# A minibinder along a strand of a GntR family regulator

The only aromatic residue in this site is a phenylalanine, set on a strand among acidic and aliphatic side chains, near a short helix. The target is a GntR family transcriptional regulator from Ilumatobacter, and the binder is a 74-residue miniprotein. All structures and binding effects here were computed, and none has been tested experimentally.

Target sequence: MTRPDSPIHGIRSIWRKAAETGATLPSVDALAEELGLSRIAIREALIQMEADGLVRRHHGSGTFANPAALEMPVRLDEQMDFVDRLEAVGFEASVEVIEAFVAPIGELDGRTRLDVDAPTRALRTTKRWWADGVVAVVATDTVPLGRGCDEAAVLGAVDEPVIELAATYGACRADWMCTWPSAVELTAETAALLEYEVGRASLRTEQLGIGRLGTTAFYAVEYHRPDLVDYGMIRTIYS

Starting binder: MKPSLRVEIYLPRKGGKDPELVATIQRDDKELAKALAKEILERVPEVEETRVVFTSASGDPRIHGKQKKRRKRR

The two are predicted to dock like this:
């Protein structure tokens, strides 16, 4: 048996089975034994799953899966590579880099929410994610690069997620991501990139990566194909 | 130097290393280069990745397309 990529992956498999039968999750000790992981790793994963709304504890009754999470929308609030999110709900997914280059941020078209000086060199990418043979998402990302960055190395890695590109090559690592969704009509340009009709409604998101010192690490704009991916979020209600 | 537009073709390497560039094909037209790159990636099973790259007279590169096959554990 190969080791899972993360403790949460292994627990989610067991949780899915438990949810099908209405059973509680096994104890921390049982999970640790079954998955070959430390008790600490299991506890940390369960804390994260509870924070994400996937499980709930009941006094004396154990831990139960959130039944609404079984409907499994693609979550706007989940920190997972978009290919992995699409595959989790059953699509065959891939990423395509349409364009990538490095230039001073002041020479780039379009507004960003980035707080950096105009001469700062930044990576600009446009990517498409495919789901079952159709374009699901188009994103244009901007990443201010760190001082002395090897730009050839960056261009070789541009198919990596924007969060990872910023962490590896960027001027700063992001600790938060702010997202602003809106409904827009597709323009001729965005419709062509999505291979869809001009004027149709699209979910547009802006995303800003923010570091611990308040610095801006990356900015991304996404357009999502209508009527393909079911998006949602789970918001935990405290008290 | 002269600007160049090319299709770059990459094959997988053993041991999970980065793919190896094994061929380039010069082209005059960006859309034809993109179409060729797509056809090669779709029709040639051994190809792991294609790129369409333009290098300006100053030597500045711009990627106009990069796509790779998803590696499968089958």
């Amino acid at each position: 048996m190969t080791r899972p990529d993360s403790p949460i992956h292994g627990i989610r498999s067991i949780w899915r089975k438990a949810a099908e039968t209405g059973a509680t999750l096994p104890s921390v000790d049982a999970l640790a034994e079954e998955l070959g992981l430390s008790r600490i790793a299991i506890r940390e994963a369960l804390i994260q799953m509870e924070a994400d709304g996937l499980v709930r504890r009941h006094h004396g009754s154990g831990t139960f899966a959130n039944p609404a999470a079984l409907e499994m929308p693609v979550r706007l609030d989940e920190q997972m590579d978009f290919v992995d999110r699409l595959e989790a709900v059953g699509f065959e997914a891939s990423v395509e880099v349409i364009e990538a280059f490095v230039a001073p941020i002041g020479e780039l078209d379009g507004r960003t929410r980035l707080d950096v000086d105009a001469p700062t060199r930044a990576l600009r990418t446009t990517k498409r994610w495919w789901a079952d043979g159709v374009v699901a998402v188009v994103a244009t990302d901007t990443v201010p690069l760190g001082r002395g960055c090897d730009e050839a190395a960056v261009l070789g890695a541009v198919d990596e997620p924007v969060i990872e590109l910023a962490a590896t090559y960027g001027a700063c690592r992001a600790d938060w991501m702010c997202t602003w969704p809106s409904a827009v009509e597709l323009t001729a340009e965005t419709a062509a990139l999505l291979e869809y009709e001009v004027g149709r409604a699209s979910l547009r998101t802006e995303q800003l990566g923010i570091g611990r010192l308040g610095t801006t690490a990356f900015y991304a704009v996404e357009y999502h194909r209508p009527d393909l991916v079911d998006y949602g979020m789970i918001r935990t209600i405290y008290s | 130097m002269k600007p160049s537009l090319r299709v770059e073709i990459y094959l997988p390497r053993k041991g999970g290393k980065d793919p190896e560039l094994v061929a380039t094909i010069q082209r005059d037209d960006k859309e034809l280069a993109k179409a060729l790159a797509k056809e090669i990636l779709e029709r040639v099973p051994e190809v792991e990745e294609t790129r369409v790259v333009f290098t300006s007279a100053s030597g500045d590169p711009r990627i106009h397309g990069k796509q790779k096959k998803r590696r499968k554990r089958r």

In the starting model, the binder's fourth strand paired with the target's strand through backbone hydrogen bonds, I63 to target A100, G65 to target I98 and K66 to target V97. Each variant was made from the best design so far and compared with it. Swaps always refer to the binder.

## The paired strand

The first variant was P61->Y/R62->Y/Q67->R, all on the fourth strand. P61 had rested on target L155, R62 had lain against target F101 and formed a salt bridge with E99, and Q67 had grazed target V95 and E96. Predicted affinity was far lower. No reliable pose emerged, so the loss of the salt bridge was only one possible cause.

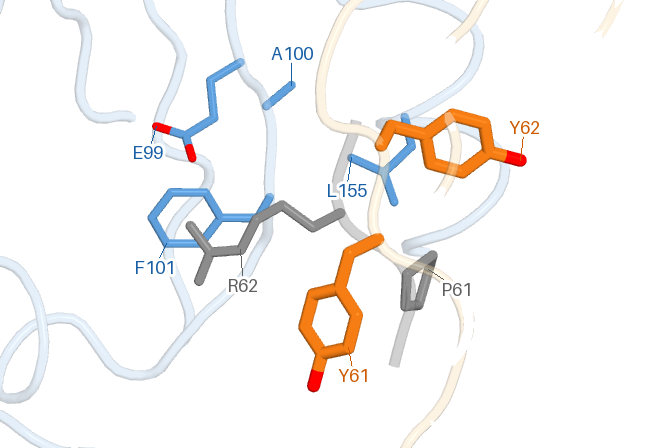
R62->Y and P61->Y overlaid on the earlier pose near target E99, F101 and L155, with old side chains gray, new ones orange and target residues blue. Each close-up shows one of several predicted models, with close polar atoms joined by dashes; the text goes by what most predictions agree on, which may be fewer bonds.

R62->I/K66->L replaced two basic residues with hydrophobic ones. Besides its backbone pairing, K66 had touched target V97, hydrogen-bonded to the backbone of target G156 and made a salt bridge with target D159. The modelled interface deteriorated sharply, leaving no trustworthy placement. Neither new side chain could pair with an acid, which plausibly mattered on this acidic surface.

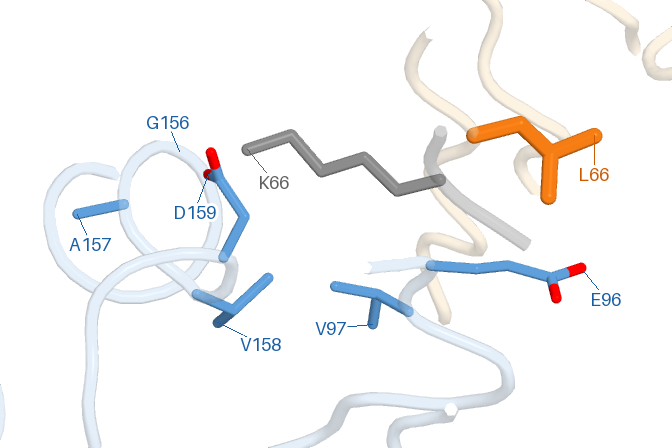
K66->L overlaid on the earlier pose near target V97, G156 and D159.

## The strand and its trailing loop

G65->V/R70->Q changed the glycine paired with target I98 and a loop arginine that had contacted target V83 and formed salt bridges with D84 and E87. Predicted affinity was lower. V65 only brushed target V97 and Q70 only brushed target S94, although binder K66 gained contact with target G156. The new residues seemed to offer little in exchange for the lost bonds.

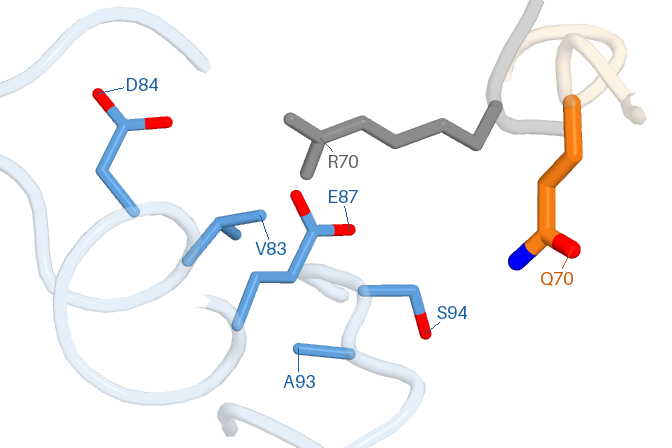
R70->Q with target V83, D84, E87 and S94.

K72->W altered a loop residue that had no lasting contact with the target. The modelled interface was essentially unchanged, and the starting design stayed in place. The tryptophan merely skimmed target E92, apparently finding nowhere to bury its ring.

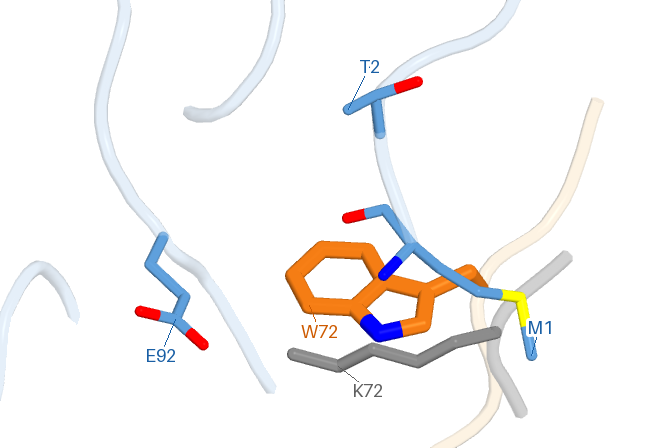
K72->W with target M1, T2 and E92.

D60->E/R70->Y lengthened a strand residue that had made no regular contact and again replaced the arginine facing target D84 and E87. Predicted affinity was higher, and this became the best design so far. E60 formed a salt bridge with target R121, despite lying near the like charge of target E151, and Y70 settled against target S94. Binder K66 lost its hydrogen bond to target G156. The glutamate's extra reach or the tyrosine's broad face could have explained the gain.

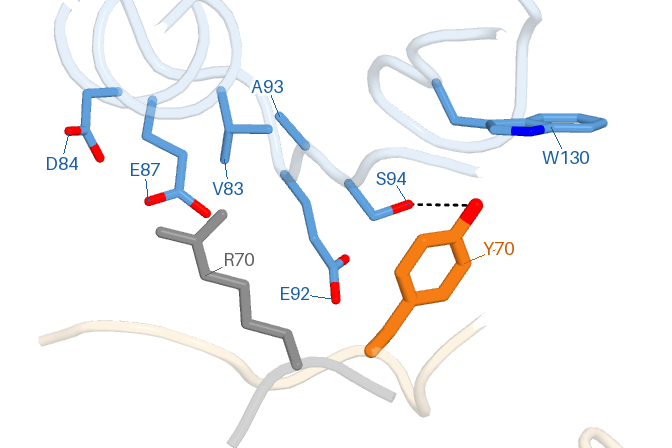
R70->Y with target D84, E87, E92 and S94.

L11->R/E60->G/Y70->R changed a first-strand residue with no target contact, the partner of target R121 and the ring on target S94. The modelled interface deteriorated. R11 and G60 made no steady contacts. R70 bonded to target E87 and the backbone of A93, and binder K66 recovered its bond to target G156. These gains apparently fell short of the losses, and glycine may also have loosened the strand.

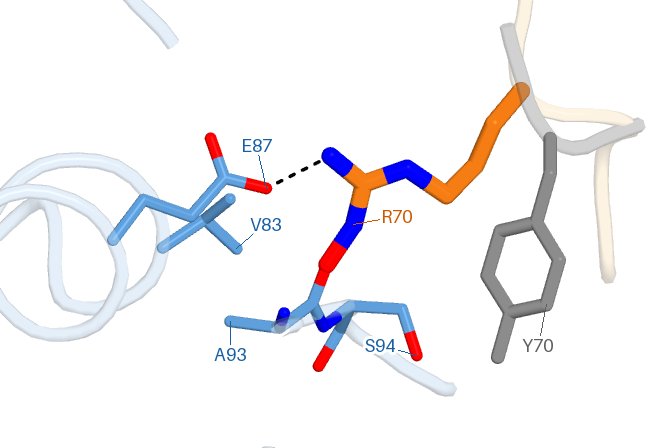
Y70->R with target E87, A93 and S94, the old binder overlaid on the new pose.

## Between the target's strand and helix

P61->A/R62->V/I63->M replaced the proline on target L155, the arginine on target E99 and F101, and the isoleucine that had packed against target A100 and L155. Predicted affinity dropped steeply, and the binder could not be placed with confidence. Disturbing hydrophobic packing and a salt bridge together may have been too much for this short stretch.

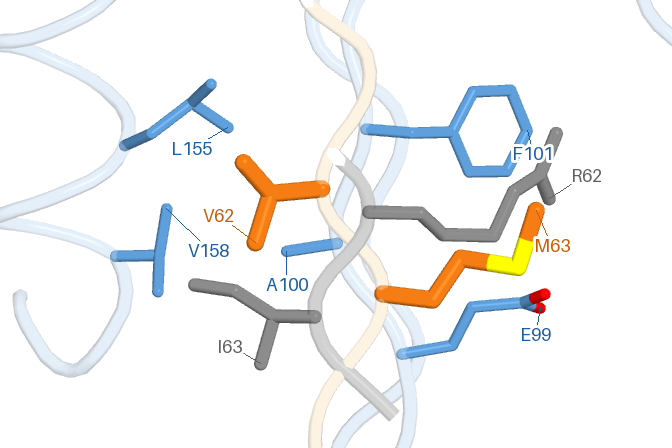
I63->M and R62->V with target E99, A100, F101 and L155.

I63->Y tested the residue between target A100 and L155 by itself. The modelled interface deteriorated severely, again without a dependable pose. A tyrosine was probably too bulky or too polar for a space that had suited a compact, branched hydrocarbon.

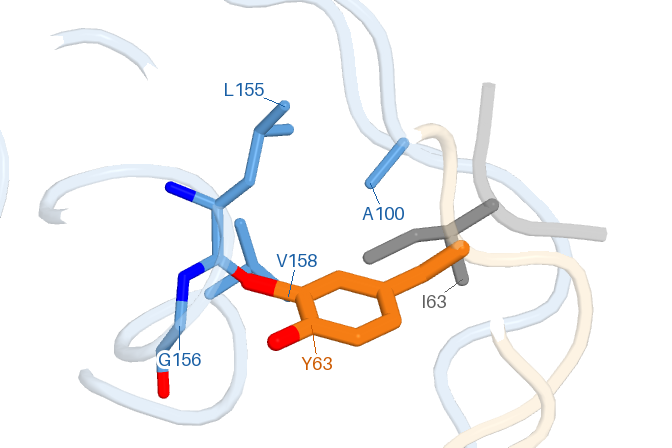
I63->Y with target A100, L155, G156 and V158.

E60->V/P61->M/K68->T changed the proline on target L155 and the residues that had formed salt bridges with target R121 and D159, respectively. Predicted affinity was much lower. V60 and T68 had no stable contacts, and M61 only grazed target A100, F101 and L155. Binder K66 regained its bond to target G156, but the variant had traded charge pairs for loose packing, a likely reason for the loss.

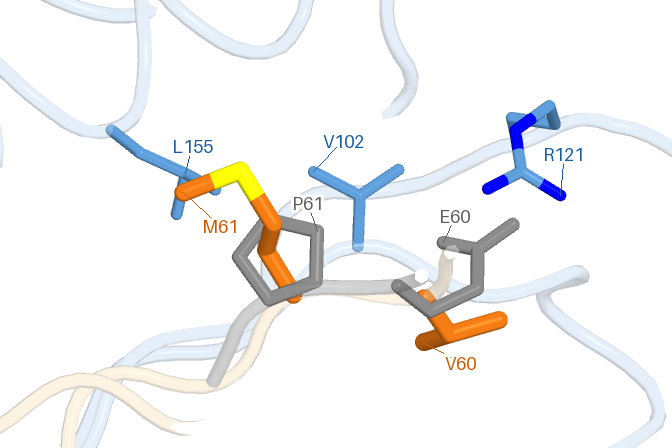
P61->M and E60->V with target V102, R121 and L155.

## Around target E96 and D159

P61->V/K66->R/K68->E replaced the same proline and both lysines that had paired with target D159. The modelled interface deteriorated markedly. V61 still touched target L155, while R66 kept the bonds to target V97 and D159 and added one to the backbone of G156. E68, however, put a negative charge beside target D159. That repulsion was the most evident suspect, though it was not tested alone.

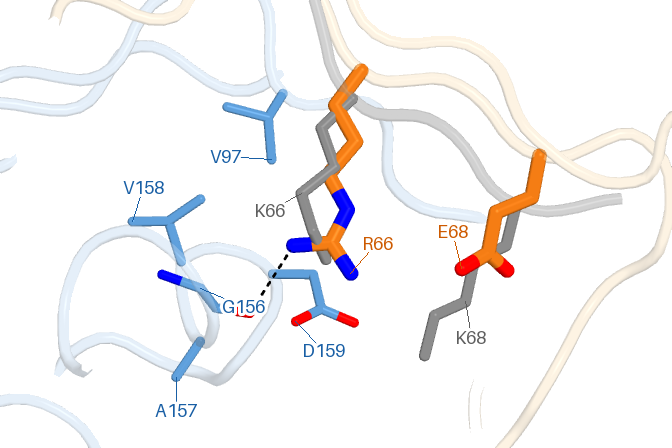
K66->R and K68->E with target V97, G156 and D159.

G65->L added a side chain where the glycine, by this stage, only brushed target V97 and I98. Predicted affinity rose, and the swap was carried forward. L65 lay against target E96, and binder K66 again bonded to target G156. K38, on the binder's helix, gained a salt bridge with target E96 while also nearing the like charge of target R128. Leucine may have covered the glutamate's hydrocarbon stem, which the shorter valine of the earlier variant had not reached.

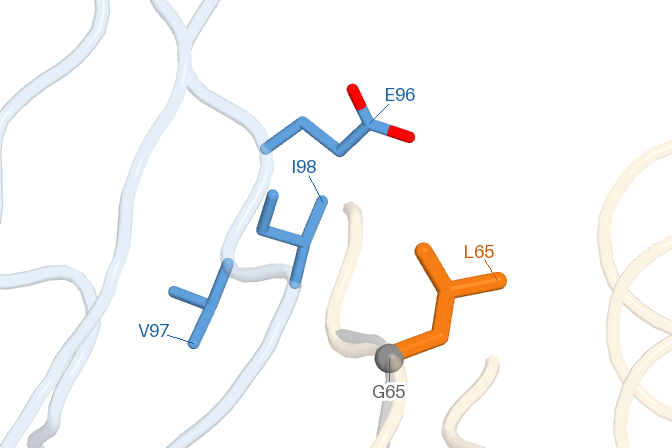
G65->L with target E96, V97 and I98.

## Beside target L155

P61->W, alone, put the largest side chain in place of the proline on target L155. Predicted affinity was far lower, and no credible pose was found. Without new contacts to inspect, the cause remained unclear.

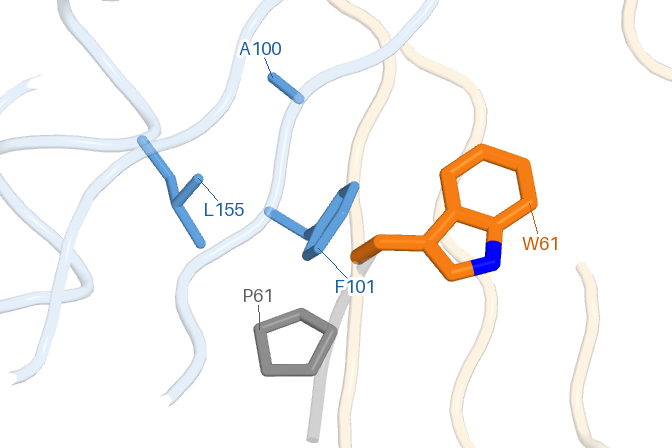
P61->W overlaid on the earlier pose near target A100, F101 and L155.

T50->V/P61->W/Q67->M combined that swap with two others. T50, on the third strand, had made no target contact, and Q67 had only skimmed target E96. The modelled interface improved, making this the best design so far. W61 spread across target A100, F101, V102, V154, L155 and V158 and hydrogen-bonded to the backbone of E151. M67 packed against target E96, while V50 stayed out of contact. Binder I63 shifted its packing from target A100 to V158, binder K66 drew closer to target D159, and binder E60 left the vicinity of target E151.

The indole suited the hydrophobic patch between strand and helix, but the gain belonged to the combination. V50 may have steadied the binder's sheet, or M67 may have held the strand so that the ring could fit.

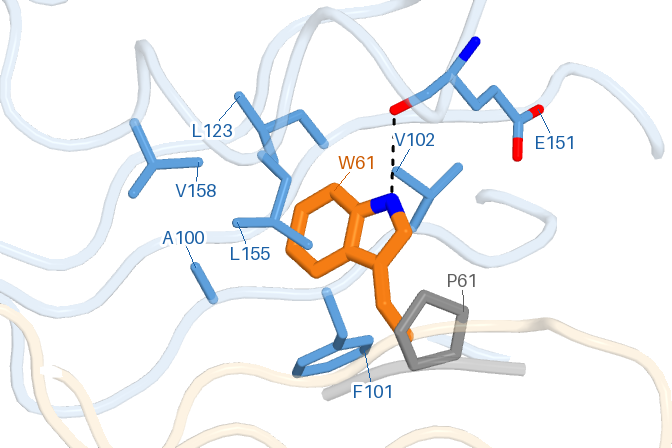
P61->W with target A100, F101, V102, E151, L155 and V158.

## The binder's helix and loops

K30->V changed a helix residue with no steady target contact. Predicted affinity fell drastically, and the pose became unreliable. Interface contacts did not explain this. Valine is a poor helix former, so it may have disturbed the binder's fold.

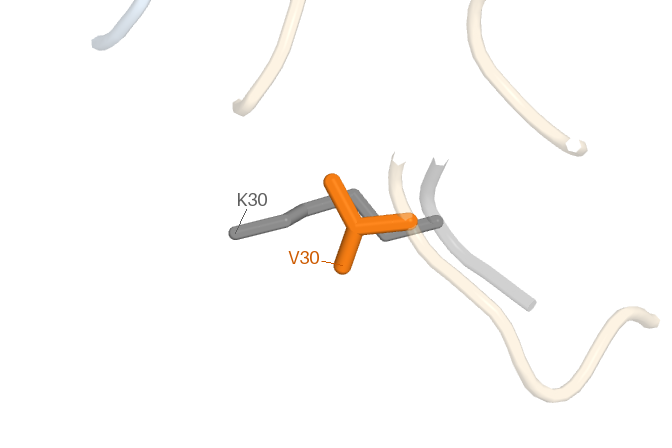
K30->V, with no target residue close enough to be drawn.

K30->V/A57->P/S58->D added two swaps in the loop before the fourth strand, where neither old residue had engaged the target. The modelled interface again deteriorated greatly, with no convincing pose. K30->V had been enough to do this alone, and the loop swaps did not rescue it.

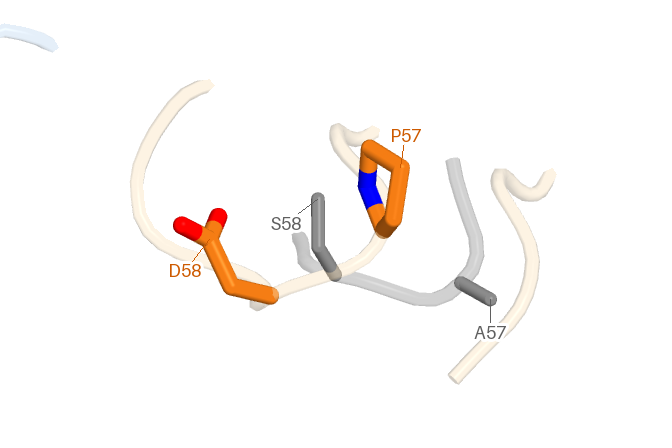
A57->P and S58->D, with no target residue close enough to be drawn.

R27->M/A57->P/K69->R changed three loop residues, all without regular target contacts. Predicted affinity stayed about level, and the variant was not kept. The new residues also remained clear of the target, though binder K66 gained contact with target G156. Proline thus appeared tolerable at position 57.

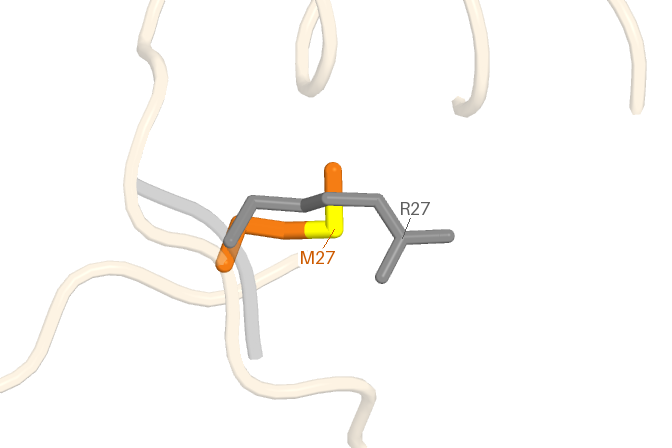
R27->M, with no target residue close enough to be drawn.

S58->D/R73->K changed the noncontacting loop serine and an arginine near the binder's C-terminus that had leaned on target E87. The modelled interface held steady, and the best design so far was retained. D58 made no lasting contact, and K73 just touched target E92, suggesting that the contact with E87 contributed little.

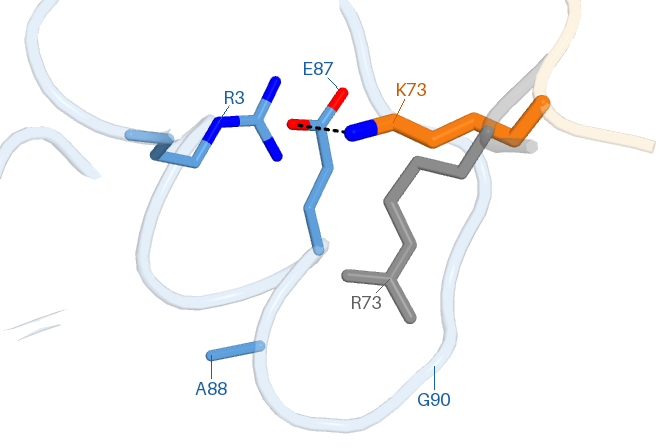
R73->K with target R3, E87, A88 and G90.

## Facing target E99 and E96

R62->Y/L65->N replaced the arginine on target E99 and F101 and the leucine on target E96. Predicted affinity was much lower, with no reliable binding position. Tyrosine could not supply the salt bridge, and asparagine offered less hydrophobic surface than leucine, so either swap could have been responsible.

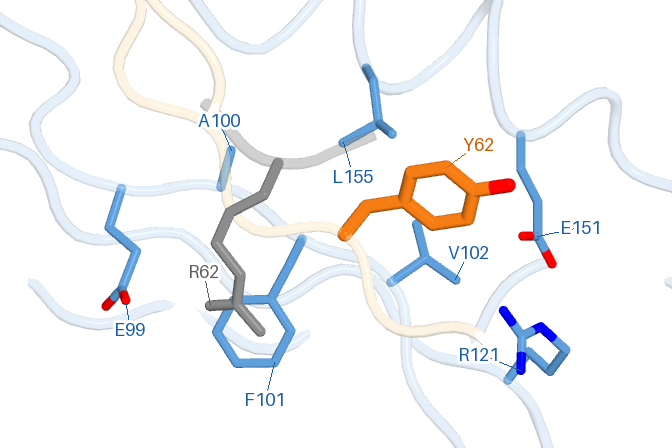
R62->Y with target E99, A100, F101 and R121.

## What the predictions favor

The overall best design carried T50->V/D60->E/P61->W/G65->L/Q67->M/R70->Y. Its predicted affinity was far higher than that of the start, and its interface was modelled with confidence.

Final binder: MKPSLRVEIYLPRKGGKDPELVATIQRDDKELAKALAKEILERVPEVEEVRVVFTSASGEWRIHLKMKKYRKRR

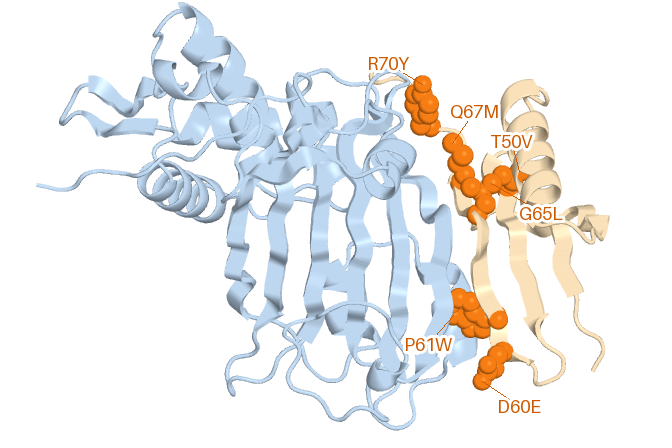
The whole final complex, with the target pale blue, the binder pale orange and side chains that differ from the start as orange spheres.

The predictions favor a binder strand that pairs with the target's backbone, at V97 and A100, and sets hydrophobic side chains against target L155 and V158. Isoleucine suited binder position 63, where tyrosine did not. Tryptophan at 61 filled the neighboring patch, but helped only alongside V50 and M67. Leucine at 65 and methionine at 67 covered target E96, and leucine's benefit was shown by a single swap.

Around this core, the models favor positive charges facing the target's acids, with binder R62 at target E99, binder K66 and K68 at target D159, and binder K38 at target E96. Every variant replacing R62 lost its pose, although each also carried other swaps. Glutamate at binder position 60 and tyrosine at 70 were favored as a pair, even though the salt bridge to target R121 was not among the final model's steady contacts.

The predictions argue against an acid facing target D159, stripping charges from the pairing strand, a bulky ring at binder position 63 and valine at helix position 30. The swaps tried at binder loop positions 27, 57, 58, 69, 72 and 73 offered no clear gain.